# Mutating a minibinder against an AlpA family regulator

The target was an AlpA family phage regulatory protein from Escherichia coli.

Target sequence: MKNINPKFINLAQLIELTNISRSTIYRLLHTDPLFPRPFKLRGGNRLYWNIDEVNDYLSSQVKAYA

Starting binder sequence: MKSFLEMSEEEIEEYLSSYSEPFFDPKAMEMLLLIGAEFFDTEEEMRKVLRENGLLGIYRVAKKEIGKKEAVEVFATLLEVINN

This is the structural model for those sequences.
């Protein structure tokens, strides 16, 4: 079964999508208020990110250098 | 002064065993809770491990789940926050 492009992604998928390492993601969560914040689904403790927020963050980084 | 990234496994375990209490710094605790959410089914489960085994307990779970290299890198980042 092929992957569908998910709306919510976990940390492993975030690493794969962005090529940002696990440790750097934790550092960005601490140091960059614009880095997207994770959330938990009801009844769970696992962290997810909204893929649109991740993409918006990445787009804003490109504009900062342009 | 040996950085955390330069420590042997034995040195890592000794160093982390000294971190057994809640952190006063809200930012350090926030990061620890985020790291814990990756590996524990509940926050209370993570806090129990922290009380019983300190940061070493959390590190051992992380190492089992994501491997030594990534666990060391994540904990180096956490220790920067704790010690700053």
């Amino acid at each position: 079964m092929k992957n569908i492009n998910p709306k919510f992604i976990n940390l492993a998928q975030l690493i794969e999508l962005t090529n940002i390492s696990r440790s750097t993601i934790y550092r960005l969560l601490h140091t960059d208020p614009l880095f997207p914040r994770p959330f938990k689904l009801r009844g769970g403790n696992r962290l997810y990110w909204n893929i649109d927020e991740v993409n918006d963050y990445l787009s804003s980084q490109v504009k900062a250098y342009a | 002064m040996k950085s955390f990234l330069e420590m042997s496994e034995e040195e890592i375990e000794e160093y982390l065993s000294s971190y057994s209490e809640p952190f006063f710094d809200p930012k350090a605790m926030e990061m620890l809770l985020l790291i814990g959410a990756e590996f524990f089914d509940t926050e209370e489960e993570m806090r129990k491990v922290l009380r019983e085994n300190g940061l070493l307990g959390i590190y051992r779970v992380a190492k089992k789940e994501i491997g030594k290299k990534e666990a060391v890198e994540v904990f180096a980042t956490l220790l920067e926050v704790i010690n700053n």

All structures and binding changes described here were predicted by computer, not measured at the bench.

## Round 1: Val74Met/Glu80Asp

In binder helix 5, Val74 rested against target Arg22, Ser23 and Tyr26, while Glu80 formed a salt bridge with target Arg27. Mutating both was predicted to weaken binding greatly, so the starting design remained the running best. Met74 kept only the Tyr26 contact, and Asp80 scarcely reached Arg27. Methionine may have been too long, or aspartate too short.

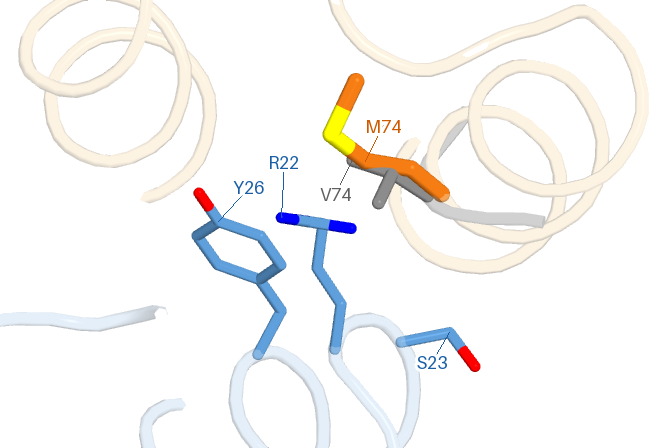
Val74Met beside target Arg22, Ser23 and Tyr26, with the old side chain gray, the new one orange and target residues blue. In every panel, a dashed line is a polar contact in that particular model; the text follows the consensus of the predictions, so the two can differ.

## Round 2: Glu38Asn/Thr77Asn

Binder Glu38, in helix 2, touched target Leu11, paired with Arg22, and hydrogen-bonded to Tyr26 and, through a backbone contact, Arg46. Thr77, in helix 5, hydrogen-bonded to target Arg27. Computed binding fell sharply. The variant could not be placed reliably, perhaps because neutral asparagine cannot replace glutamate's salt bridge, although either mutation could have been responsible.

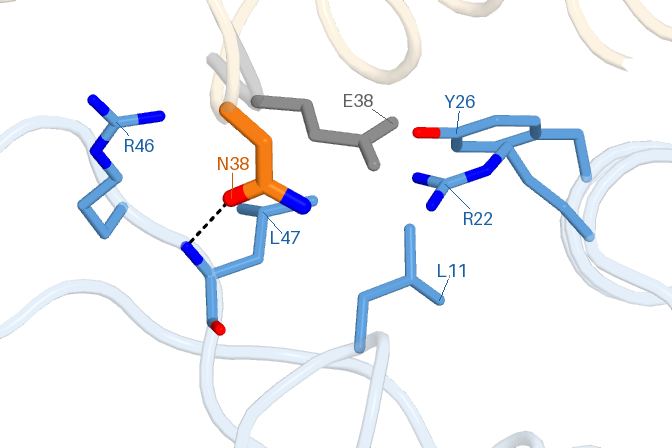
Glu38Asn with target Leu11, Arg22, Tyr26, Arg46 and Leu47.

## Round 3: Phe24Leu/Thr77Val

Binder loop residue Phe24 had no stable target contact, whereas Thr77 lay against target Arg27 and hydrogen-bonded to it. This pair was predicted to strengthen binding and became the running best. Leu24 stayed uninvolved, but Val77 nestled against target Ser23, Tyr26 and Arg27, and binder Met31 also reached Tyr26. Valine replaces threonine's hydroxyl with a methyl group, so nonpolar packing plausibly outweighed the lost hydrogen bond, though neither mutation was tested alone.

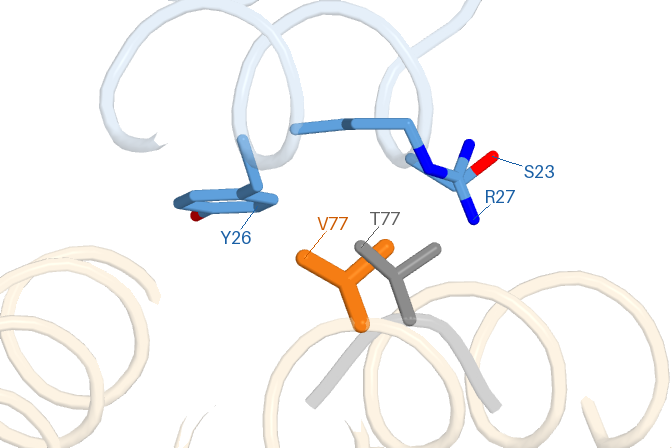
Thr77Val with target Ser23, Tyr26 and Arg27.

## Round 4: Ile35Met/Val74Ile

Ile35, in binder helix 2, touched target Tyr26, and Val74 touched target Arg22 and Tyr26. Computed binding hardly moved, and the running best stood. Met35 and Ile74 preserved those contacts, with Ile74 also reaching target Ser23. Both positions apparently tolerated these conservative hydrophobic replacements.

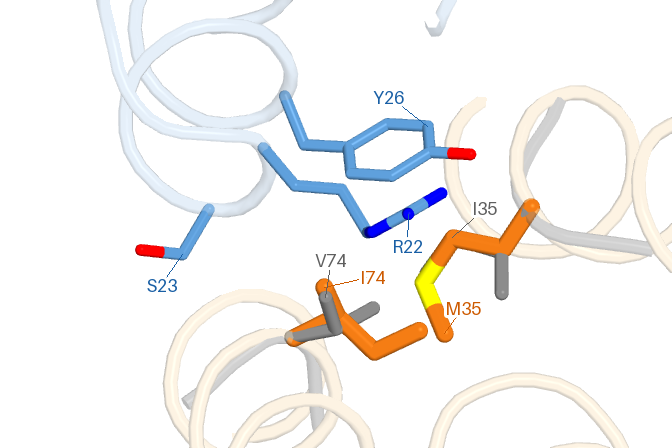
Val74Ile and Ile35Met with target Arg22, Ser23 and Tyr26.

## Round 5: Asp41Ser/Val74Leu/Val77Gln

Binder loop residue Asp41 formed a salt bridge with target Arg46, while the two valines together covered target Arg22, Ser23, Tyr26 and Arg27. By the model, the triple mutant was far less likely to bind. No dependable arrangement emerged. Removing the charge or replacing the compact, beta-branched valines could each have contributed.

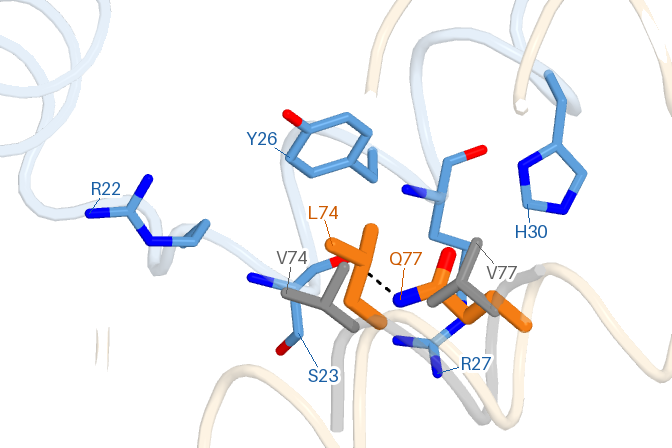
Val77Gln and Val74Leu with target Arg22, Ser23, Tyr26, Arg27 and His30.

## Round 6: Ala37Tyr/Asp41Glu

Ala37, in binder helix 2, sat against target Asn45 and Leu47, and Asp41 paired with target Arg46. The mutations were predicted to diminish binding. Tyr37 contacted target Lys40 and Leu47, Glu41 lost the salt bridge, and binder Phe40 lost its backbone hydrogen bond to target Asn45. The larger side chains may have disturbed the fit against this target loop.

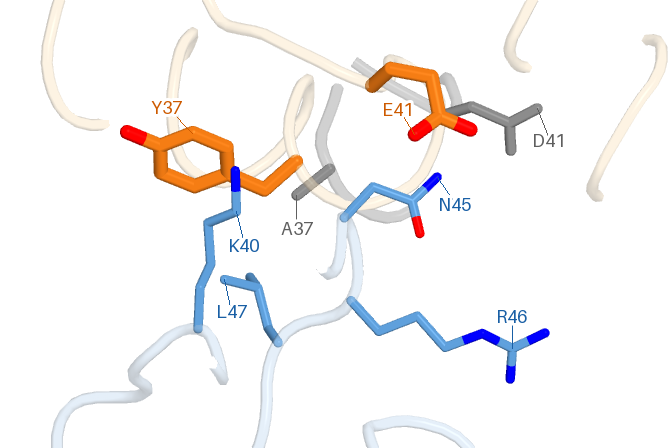
Ala37Tyr and Asp41Glu with target Lys40, Asn45, Arg46 and Leu47.

## Round 7: Ala37Ser/Val77Asp

Binder Ala37 offered a nonpolar surface to target Asn45 and Leu47, as Val77 did to target Ser23, Tyr26 and Arg27. Computed binding went down steeply. The binder's placement became uncertain, but burying aspartate's charge may have been costly even with an arginine nearby. Serine's share was unresolved.

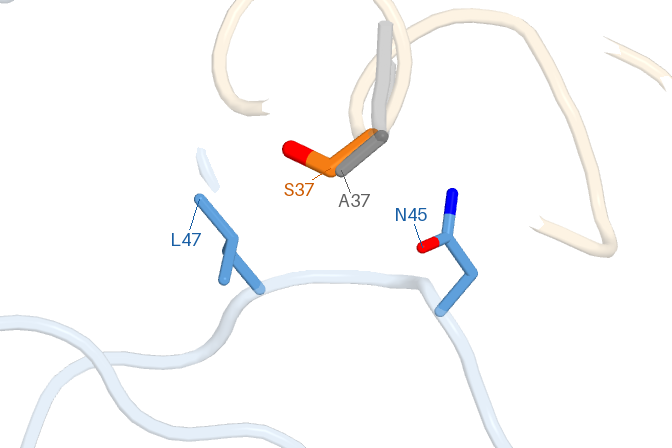
Ala37Ser with target Asn45 and Leu47.

## Round 8: Phe23Ala/Lys27Glu/Asn84Gln

On the binder, loop residue Phe23, helix 2 residue Lys27 and terminal Asn84 all lacked persistent target contacts. Together, the mutations were predicted to boost binding, and they were carried forward. Gln84 hydrogen-bonded to target His30, Glu27 grazed the same residue, and Ala23 remained uninvolved. Glutamine's extra methylene may have brought its amide within reach, but its contribution was not isolated.

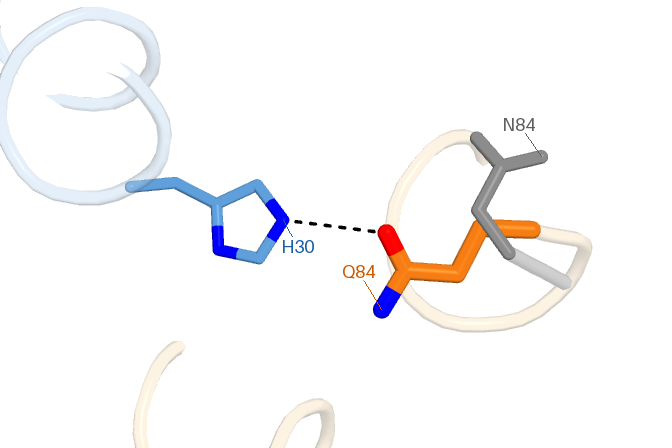
Asn84Gln with target His30.

## Round 9: Glu73Met/Glu80Asp/Val81Ala

Along binder helix 5, Glu73 brushed target Ser23, Glu80 paired with target Arg27, and Val81 leaned on target His30. The variant was less likely to bind, by the model. All three contacts survived, although binder Leu34 lost touch with target Tyr26. The shorter Asp80 and Ala81 may have fitted less snugly, but the contacts gave no clear explanation.

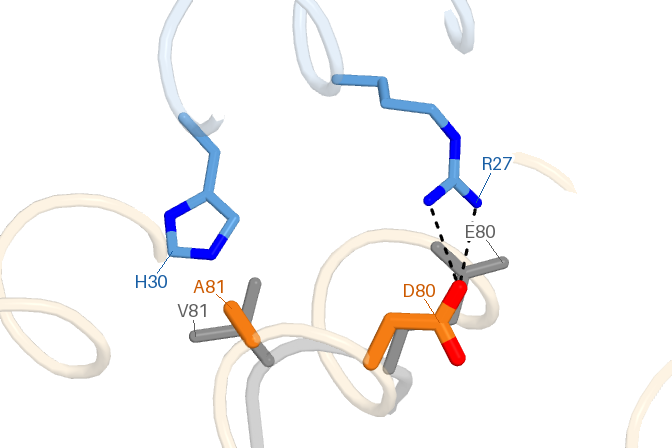
Glu80Asp and Val81Ala with target Arg27 and His30.

## Round 10: Met31Phe/Leu34Pro/Glu73Lys

In binder helix 2, Met31 contacted target Tyr26 and His30, and Leu34 contacted target Tyr26 and Leu29. Binder Glu73 skimmed target Ser23. These mutations were predicted to weaken binding severely. The new residues kept those partners, and hydrogen bonds appeared elsewhere, but binder Glu38 lost its packing against target Arg22, Val77 its contact with target Tyr26, and Gln84 its bond to target His30. Proline may have distorted the helix, while lysine added positive charge near an arginine-rich surface.

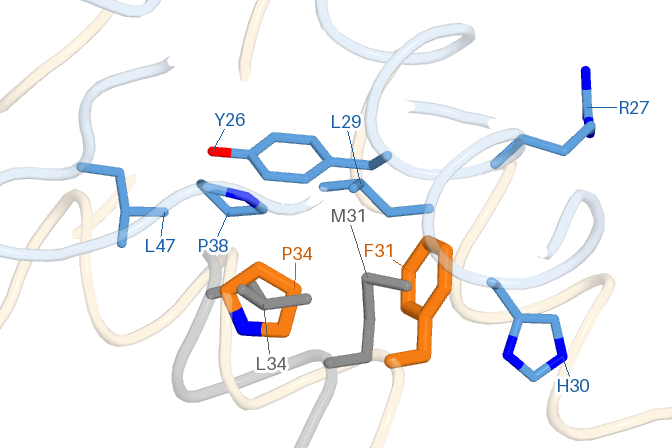
Leu34Pro and Met31Phe with target residues including Tyr26, Leu29 and His30.

## Round 11: Ile12Arg/Thr42Ser

Ile12, in binder helix 1, made no lasting target contact, and binder loop residue Thr42 only grazed target Asn45. Computed binding went up, making this the running best. Arg12 remained outside the interface and Ser42 still only grazed Asn45, so the contacts did not explain the gain.

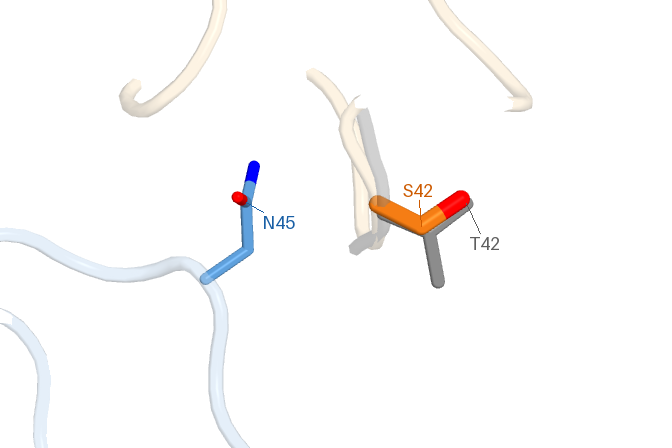
Thr42Ser with target Asn45.

## Round 12: Pro22Glu/Ile82Val

Neither Pro22, in a binder loop, nor Ile82, in helix 5, consistently touched the target. Predicted binding was essentially unchanged, and the pair was not kept. The replacements stayed off the interface. Binder Met31 lost contact with target Tyr26, and Glu38 its backbone hydrogen bond to target Arg46, apparently at little cost.

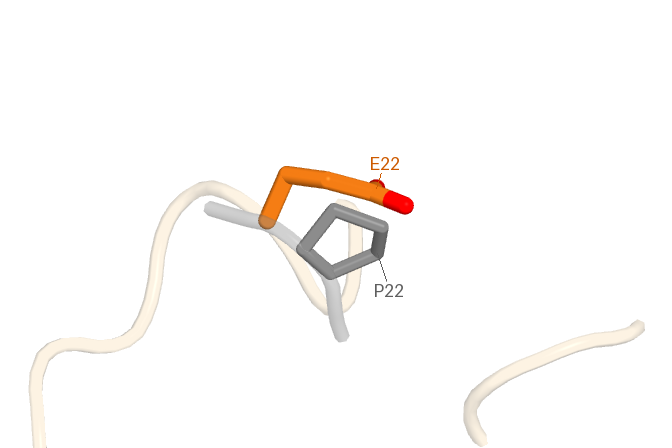
Pro22Glu, with no target residue near enough to draw.

## Round 13: Ala37Gly/Glu38Ser/Phe39Ile

Binder Ala37 touched target Leu47, while Glu38 engaged target Leu11, Arg22 and Tyr26. Both made backbone hydrogen bonds to target Arg46, which binder Phe39 lightly brushed. The model rated this variant much less likely to bind. Ser38 retained the hydrogen bonds but lost the Leu11 packing and Arg22 salt bridge, and Gly37 and Ile39 made only glancing contacts. Those hydrogen bonds alone seemed insufficient, and glycine may also have loosened the helix.

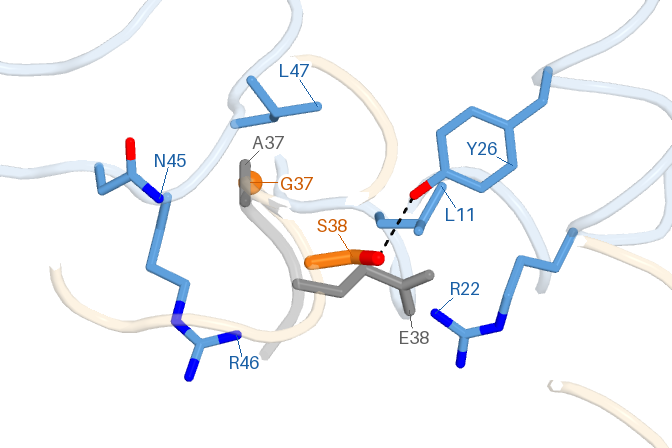
Glu38Ser and Ala37Gly with target Leu11, Arg22, Tyr26, Asn45, Arg46 and Leu47.

## Round 14: Pro26Lys/Met31Leu

In binder helix 2, Pro26 had no regular partner, while Met31 lay across target Tyr26 and His30. Computed binding stayed about level, leaving the running best in place. Leu31 kept only Tyr26, and binder Glu27 settled against His30. That contact perhaps offset the losses, which included binder Leu34 and Val77 parting from target Tyr26.

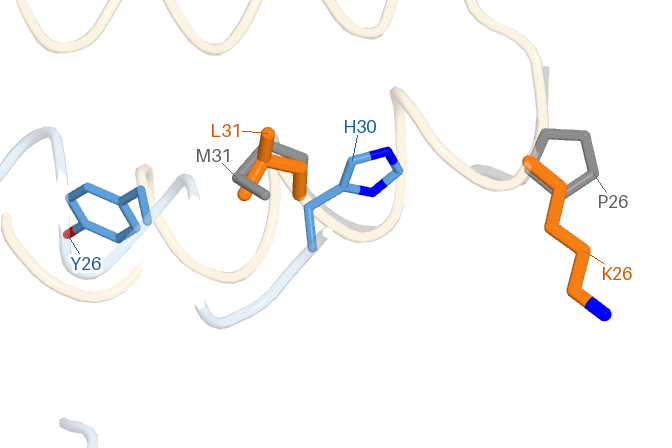
Met31Leu and Pro26Lys with target Tyr26 and His30.

## Round 15: Ala37Ile/Glu43Asp

Binder Ala37 met target Leu47 and made a backbone hydrogen bond to Arg46. Glu43, in binder helix 3, just reached target Asn45. The pair was predicted to diminish binding greatly. Ile37 contacted target Lys40, Asn45 and Leu47, and Asp43 grazed Lys40. However, binder Leu34 separated from target Tyr26 and Leu29, and Glu38 lost its salt bridge to target Arg22. Bulk at position 37 may have wedged helix 2 away.

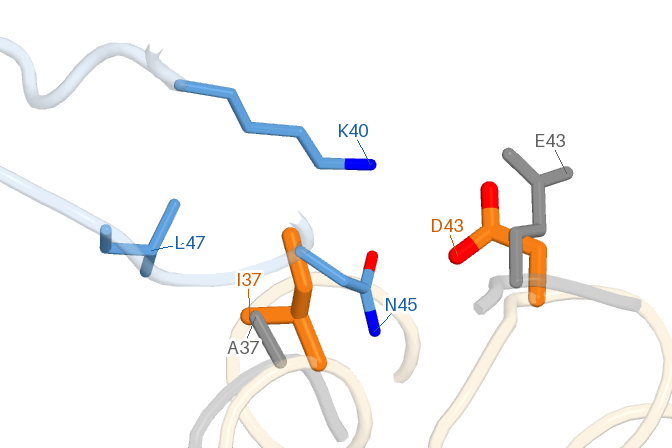
Ala37Ile and Glu43Asp with target Lys40, Asn45 and Leu47.

## Round 16: Met31Asp/Glu70Leu/Val77Ile

Binder Met31 covered target Tyr26 and His30. In helix 5, Glu70 formed a salt bridge with target Arg22, and Val77 touched target Ser23, Tyr26 and Arg27. Computed binding dropped far below that of the running best. With no trustworthy complex to inspect, plausible causes included a charge in a nonpolar contact, a lost charge pair and crowding at position 77.

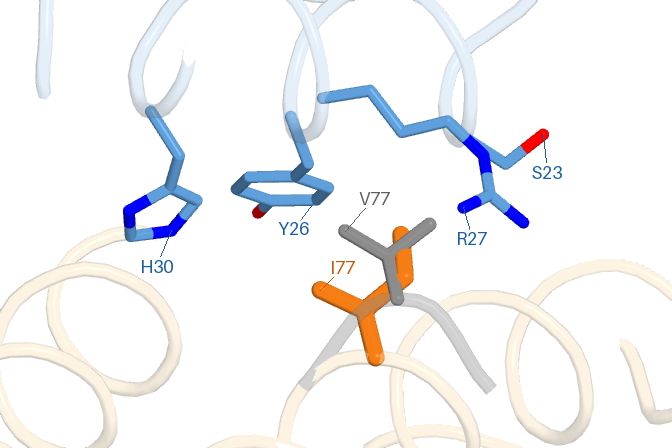
Val77Ile with target Ser23, Tyr26, Arg27 and His30.

## Round 17: Met31Leu/Leu33Lys

Binder Met31 spanned target Tyr26 and His30, whereas nearby Leu33 had no stable target contact. The variant was about as likely to bind, by the model, and was set aside. Leu31 again kept only Tyr26, which binder Val77 lost. New packing by binder Glu27 against target His30, and Glu70 against target Arg22, may have compensated.

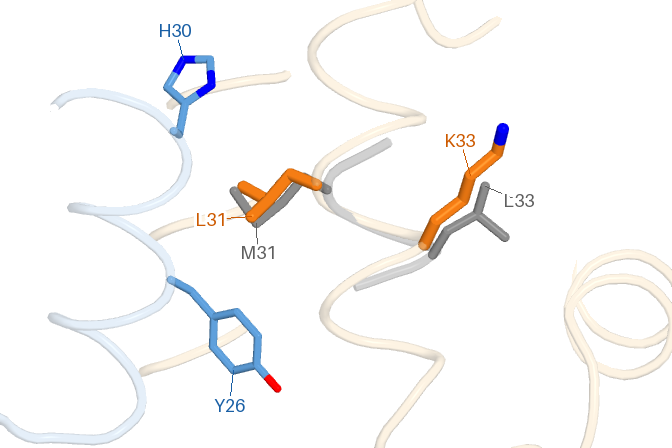
Met31Leu and Leu33Lys with target Tyr26 and His30.

## Round 18: Glu10Lys/Met31Leu/Lys68Leu

Binder Glu10, in helix 1, and Lys68, in helix 5, lay outside the interface, while Met31 touched target Tyr26 and His30. Predicted binding changed little, and the running best was retained. Leu31 contacted Tyr26, binder Leu34 lost it, and binder Glu27 again met His30. Leucine thus appeared acceptable at position 31 in several combinations, without an evident advantage.

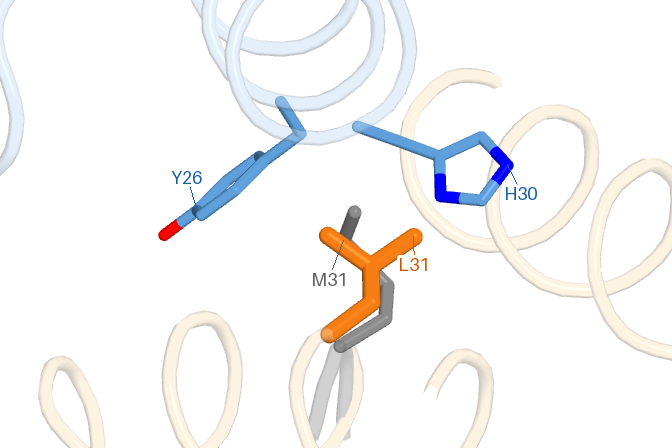
Met31Leu with target Tyr26 and His30.

## Round 19: Glu70Trp/Glu73Tyr

Binder Glu70 paired with target Arg22, and Glu73 lightly touched target Ser23. The aromatic replacements were predicted to weaken binding drastically. The model found no convincing placement. As in round 16, removing an acidic partner of Arg22 may have mattered, though the bulky rings could also have interfered.

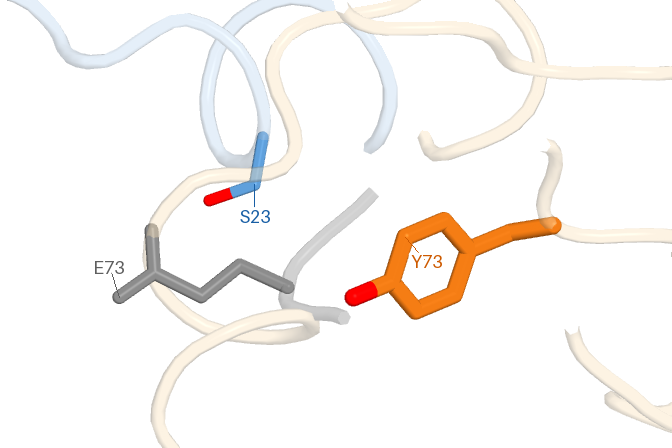
Glu73Tyr with target Ser23, shown with the variant superimposed on the earlier design's pose.

## The final design

The overall best came from round 11 and carried Ile12Arg/Phe23Ala/Phe24Leu/Lys27Glu/Thr42Ser/Thr77Val/Asn84Gln. By the model, it was far more likely to bind than the starting design, and its interface was predicted with confidence.

Final binder sequence: MKSFLEMSEEEREEYLSSYSEPALDPEAMEMLLLIGAEFFDSEEEMRKVLRENGLLGIYRVAKKEIGKKEAVEVFAVLLEVINQ

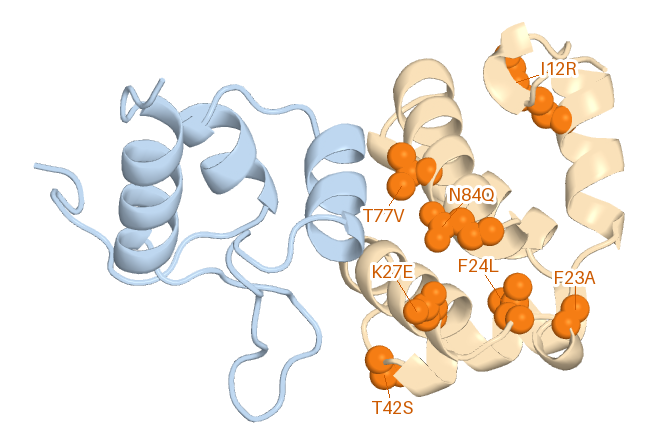
The final complex, with the target pale blue, the binder pale orange and side chains that differ from the start as orange spheres.

## What this target wants from a binder

The predictions favored a nonpolar patch around target Tyr26, supplied by binder Met31, Leu34 and Ile35 in helix 2 and Val74 and Val77 in helix 5. Leu31, Met35 and Ile74 were tolerated alternatives. Target His30 was met by packing from binder Val81 and a hydrogen bond from Gln84.

Around that patch, they favored acidic binder residues: Glu38 and Glu70 for target Arg22, Glu80 for target Arg27, and Asp41 for target Arg46. A small alanine at binder position 37 appeared to suit the close backbone contacts with target Asn45 and Arg46.

Because mutations came in groups, the warnings are inferences. The predictions argued against neutralizing or resizing those acids, replacing Ala37, introducing proline at binder position 34, and putting polar side chains at position 77.